Side-chain changes in a minibinder against a plasmid stabilization system protein

The target is a plasmid stabilization system protein from Eubacteriales, or possibly one domain of it: MGKVEYSPKAQEDLWKIRAYIIENFGIDTAQKALVKITASINRLGEYPLLGVSLSKMFDVSTDYMYLFCGKNYVFYRIEGNIVKVVRVLNEQQDFLRVLFEIYIDSDEDEDQ

The starting design is a helical minibinder of 82 residues: MSEKDKEFIDELLEFAVVFKHLLKKAEAAGKPTEEARKALNEFIDYIKYLANSDEPITEEEIKKALNLAKEFVKLLKEVKKQ

The site on the target combines nonpolar helix residues, including L54, M57, F58, F95, L96 and L99, with strands bearing the aromatic Y66, F68, Y73 and F75 and the charged R77 and R87. The binder lays its first helix across this surface, with further contacts from its second and third. All structures and binding effects here come from computation, not from measurement. Each mutant is built on the best design so far, called the incumbent, and compared with it.

The first mutant changes F to Y at position 15 and V to Y at position 17, and the predicted effect on binding is strongly detrimental. Binder Y15 touches target L99 as the phenylalanine does. Binder V17 sits among target L54, M57, F58, Y66, Y73 and F75, and tyrosine there loses L54, while binder L13 and K20 also lose packing. The large ring may be prying the helix away.

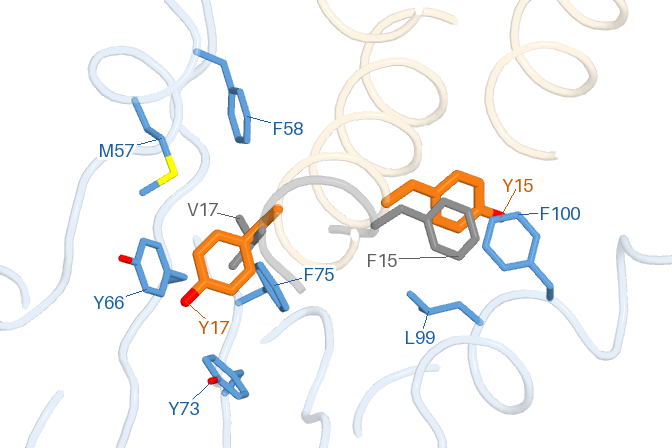
F to Y at 15 and V to Y at 17 near target F58, Y73 and L99, with old side chains gray, new ones orange and target residues blue. In every panel, a dashed line is a polar contact in that particular model; only those that persist from model to model count as bonds in the text.

With V to Y at position 17 and N to Y at position 52, the binder is predicted to bind much less readily. Binder Y52, in the second helix, gains a hydrogen bond to the backbone of target D59, but the same losses recur at binder positions 13, 17 and 20. That repetition points to Y17 as the likely cause.

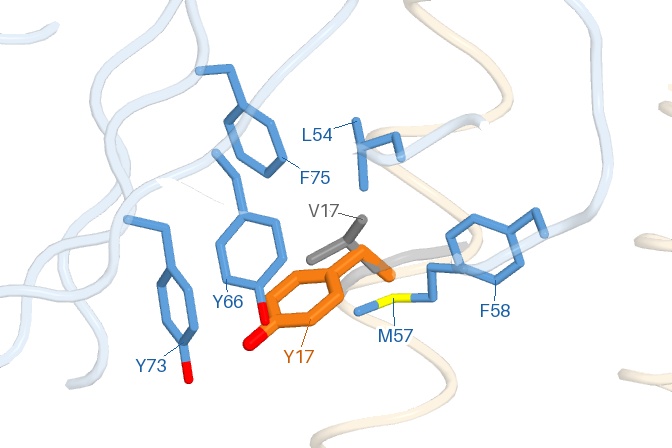
V to Y at 17 among target L54, M57, F58, Y66, Y73 and F75.

Predicted binding by the mutant with E to R at position 11 and K to V at position 20 surpasses that of the incumbent. Binder E11 pairs with target K9 and hydrogen bonds to Y103; arginine instead hydrogen bonds to target Y64 and packs on I102, despite lying near the like-charged R87. Binder V20 keeps the lysine's contacts with target M57 and F58, and an uncharged side chain may suit that greasy patch better. The binder also shifts, and its K48 gains a salt bridge to target D59. Neither change can be credited alone, and both are carried forward.

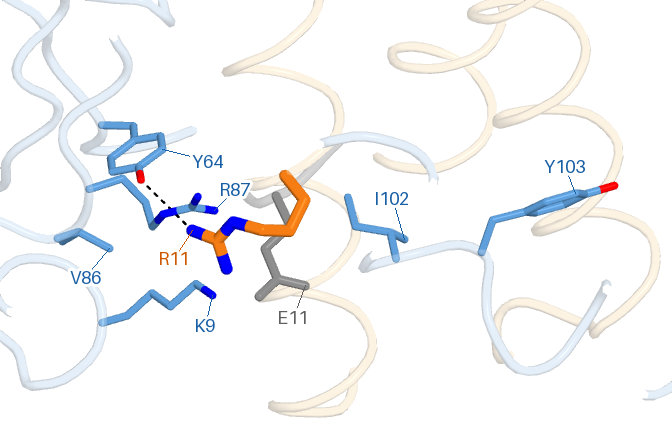
E to R at 11 with target K9, Y64, R87, I102 and Y103.

The computed effect of F to V at position 8 and K to E at position 70 is neutral. Position 8 has no steady contact either way. Binder position 70, in the third helix, trades target Y103 for L96, and its tolerance of a charge reversal suggests that the lysine contributes little. The incumbent stays.

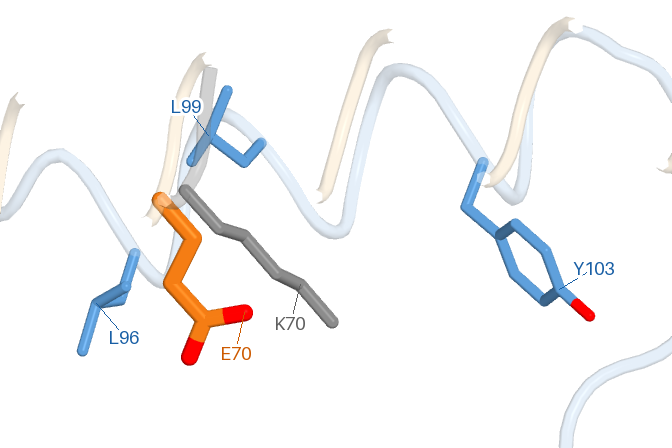
K to E at 70 with target L96, L99 and Y103.

Given A to I at position 16 and H to W at position 21, the binder is expected to bind less readily. Binder I16 still touches target F58. Binder H21 hydrogen bonds to target Y66 and packs on F68 and Y73, whereas tryptophan leaves all of these for E91 and F95. This aromatic corner may suit a small polar ring, though the isoleucine could share the blame.

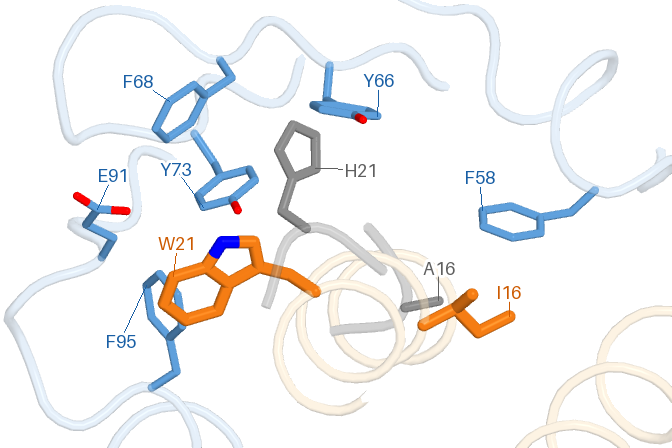
A to I at 16 and H to W at 21 with target F58, Y66, F68, Y73, E91 and F95.

Modelled binding by the mutant with L to M at position 13 and K to S at position 70 resembles that of the incumbent, which is retained. Methionine, flexible and nonpolar, keeps the leucine's packing on target L54, F58 and T62 and adds V60. Binder S70 gives up target Y103 and only grazes L96 and L99.

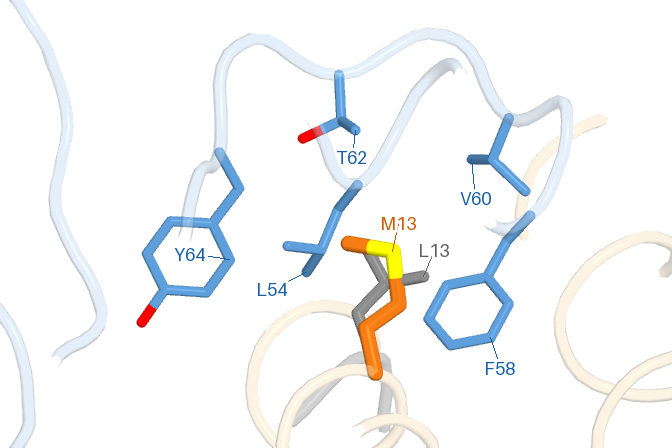
L to M at 13 with target L54, F58, V60, T62 and Y64.

Changing V to I at position 17 and K to Y at position 70 has a detrimental predicted effect. Binder I17 touches the same target residues as valine, and Y70 moves from target Y103 to L96. Since other replacements at 70 are tolerated, isoleucine's extra carbon may crowd the pocket, but the contacts do not show this.

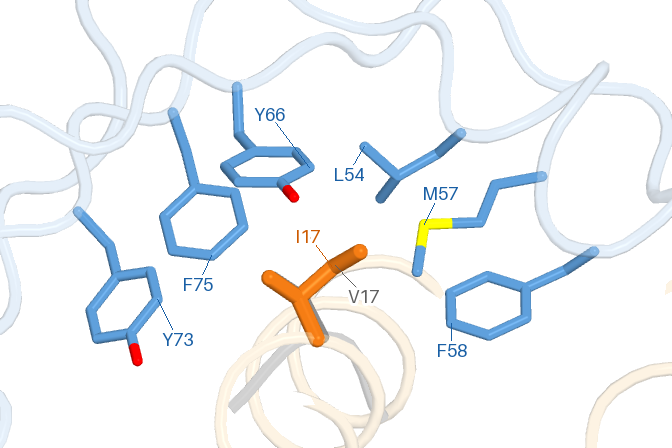
V to I at 17 among target L54, M57, F58, Y66, Y73 and F75.

With D to L at position 10 and I to F at position 44, the binder is predicted to bind less readily. Binder L10 still packs on target Y64 but cannot make the aspartate's salt bridge to R77. Binder F44, like the isoleucine, rests on target F58. The binder shifts and its E14 loses hold of target Y64, so the cost may include disturbed neighbors as well as the missing charge pair.

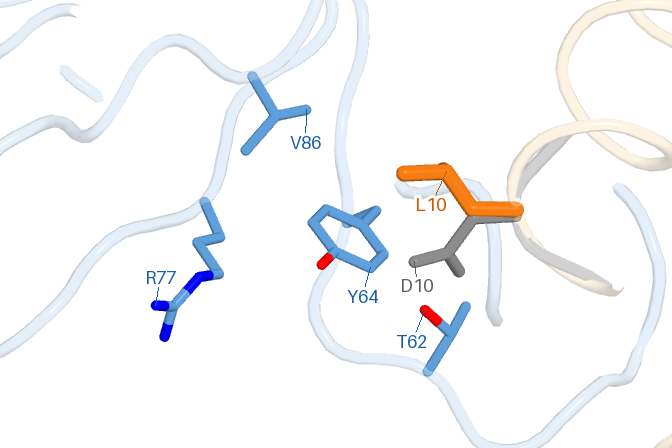
D to L at 10 with target T62, Y64, R77 and V86.

Computed binding by the mutant with A to N at position 16 and L to V at position 66 trails far behind the incumbent's. Binder N16 puts a polar amide against target F58, and the shorter V66, in the third helix, touches target Y103 instead of I102. Binder H21 loses its hydrogen bond, and K48 its contacts with target D59 and V60. Both mutants that enlarge position 16 fare poorly, hinting at limited room, though neither isolates the change.

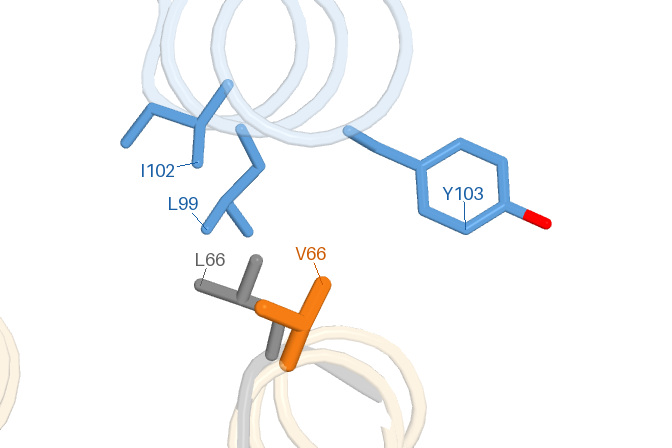
L to V at 66 with target L99, I102 and Y103.

The predicted effect of V to A at position 17 and K to Y at position 25 is strongly detrimental. Alanine no longer reaches target L54, M57 or Y73, and the binder shifts. Position 25 hardly meets the target with either side chain, so an underfilled pocket at 17 is the likelier explanation.

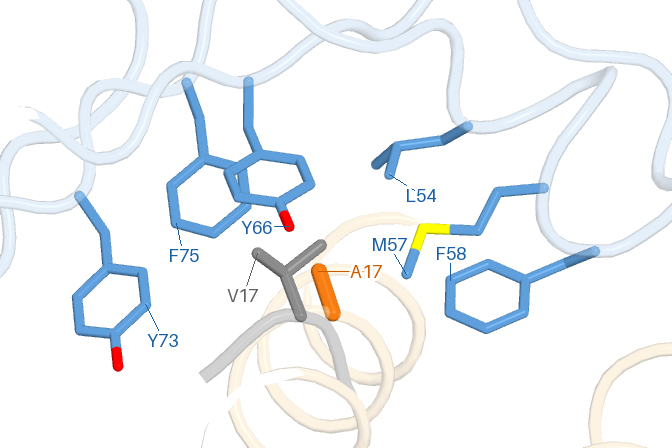
V to A at 17 among target L54, M57, F58, Y66, Y73 and F75.

Carrying N to S at position 67 and K to A at position 70, the binder is expected to bind about as before. Position 67 has no steady target contact, and A70 leaves target Y103 and just brushes L96. Position 70 again appears dispensable, and the incumbent stands.

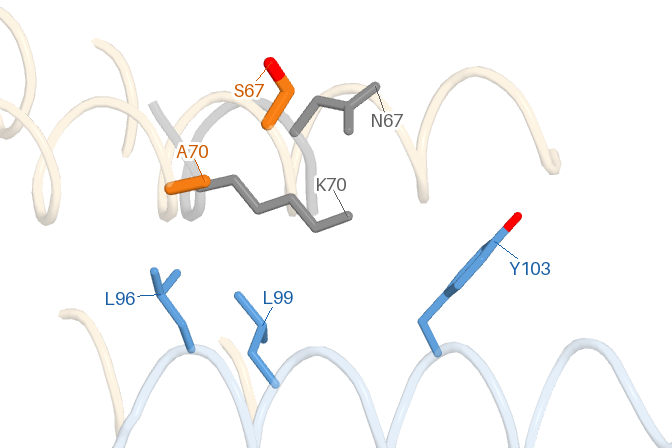
N to S at 67 and K to A at 70 with target L96, L99 and Y103.

Predicted binding by the mutant with V to L at position 17 and K to W at position 48 falls far short of the incumbent's. Leucine keeps all of valine's partners, though binder V20 loses target M57. Binder W48 still packs on target D59 and V60 but swaps the salt bridge for a hydrogen bond to the D59 backbone. That bridge also disappears in the neutral mutants, so suspicion falls more on leucine's shape.

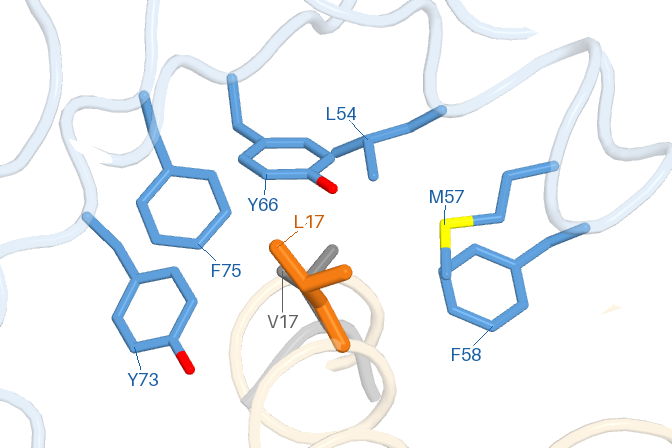
V to L at 17 among target L54, M57, F58, Y66, Y73 and F75.

Changing F to L at position 8 and V to M at position 17 has a strongly detrimental computed effect. Position 8 remains without steady contact. Binder M17 loses target Y73, the binder shifts, and its L13 and V20 lose target L54 and M57, respectively. Even a flexible side chain seems too long for this pocket.

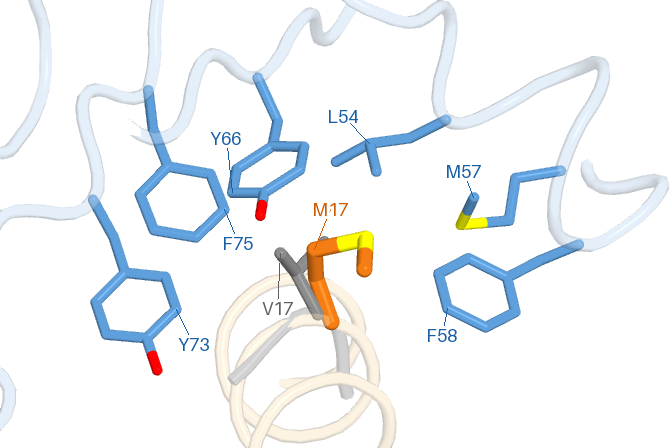
V to M at 17 among target L54, M57, F58, Y66, Y73 and F75.

With L to K at position 22 and K to R at position 77, the binder is predicted to bind more readily. Binder K22 keeps the leucine's packing on target F95 and adds a hydrogen bond to the backbone of E91. Lysine's hydrocarbon stem and polar tip plausibly suit this border between ring and loop. Binder R77 has no steady contact, which makes K22 the likelier contributor, though it is not tested alone. Elsewhere, binder F8 gains target Y103 and R11 gains L99 and F100, while E14 loses its salt bridge to target R87. This mutant becomes the incumbent.

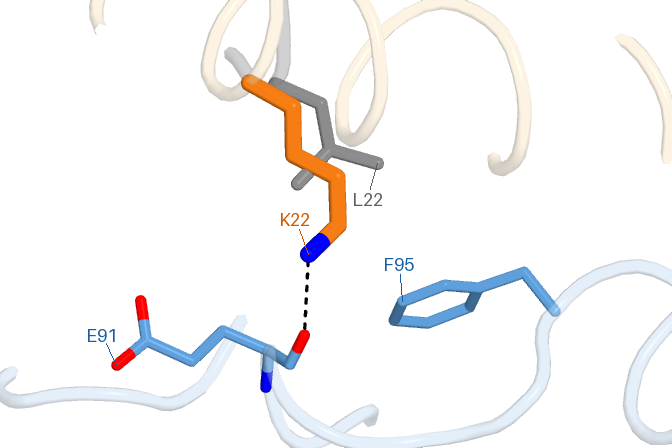
L to K at 22 with target E91 and F95.

Modelled binding by the mutant with D to E at position 10 and L to F at position 13 trails that of the new incumbent. Binder E10 keeps both the packing on target Y64 and the salt bridge to R77. Binder F13 holds target L54 and F58 but exchanges T62 and Y64 for V60, so the rigid ring may fit less well.

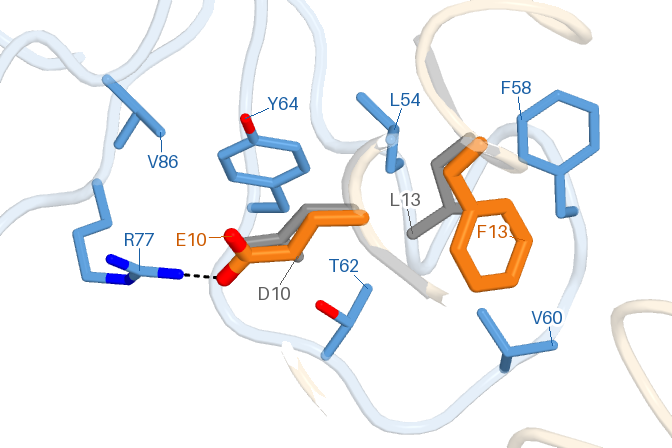
D to E at 10 and L to F at 13 with target L54, F58, V60, T62, Y64 and R77.

The predicted effect of F to V at position 15 and K to R at position 25 is neutral. Binder V15 keeps target L96 but loses L99 and F100, while R25 makes a salt bridge to target E91 that the incumbent lacks. Loss and gain may cancel, or both may be minor. Neither change is kept.

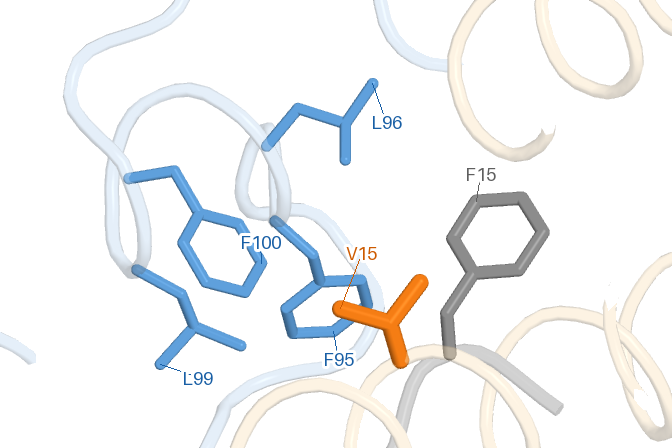
F to V at 15 with target F95, L96, L99 and F100.

Given D to E at position 10 and A to E at position 51, the binder is expected to bind less readily. Binder E10 again preserves the aspartate's contacts, and E51 packs on target S61 where alanine only skims V60. Binder L13 loses target Y64, a loss shared with the other E10 mutant, so the longer acid may unsettle its neighbor. The contacts offer no firmer explanation.

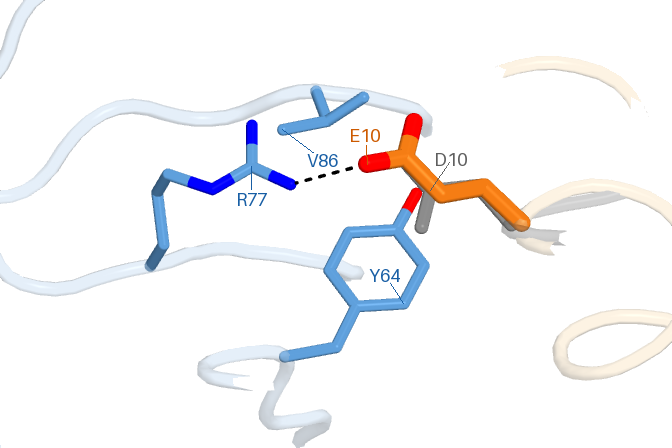
D to E at 10 with target Y64, R77 and V86.

The best design overall combines E to R at position 11, K to V at position 20, L to K at position 22 and K to R at position 77. It has a confidently modelled interface and is predicted to bind far better than the start: MSEKDKEFIDRLLEFAVVFVHKLKKAEAAGKPTEEARKALNEFIDYIKYLANSDEPITEEEIKKALNLAKEFVKLLREVKKQ

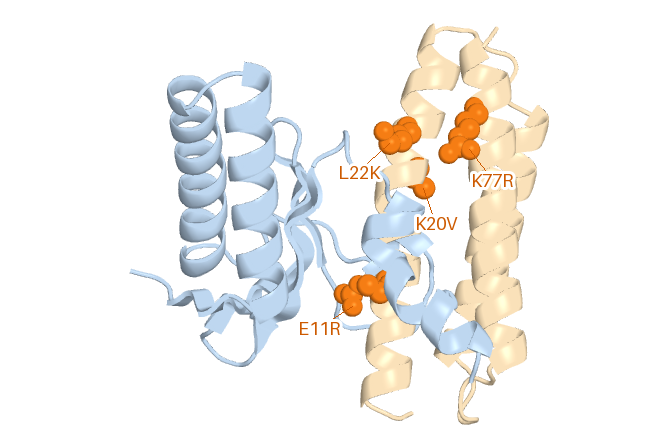
The whole final complex, with the target pale blue, the binder pale orange and side chains that differ from the start as orange spheres.

The predictions favor a first helix that fits this target closely. The clearest preference is valine at binder position 17, against target L54, F58, Y66, Y73 and F75, since every mutant with a larger or smaller residue there fares worse. Around it they favor leucine or methionine at 13, alanine at 16 and valine at 20, all nonpolar against target F58, with histidine at 21 to hydrogen bond to target Y66. At the margins they favor aspartate at 10 to pair with target R77, arginine at 11, and lysine at 22 to span target F95 and the E91 backbone. Binder position 70 accepts varied side chains, and 8 and 67 appear forgiving.

Because changes come in pairs, these preferences are inferences. They argue against resizing position 17, adding bulk at 16 or 21, placing an aromatic ring at 13, and lengthening or removing the acid at 10.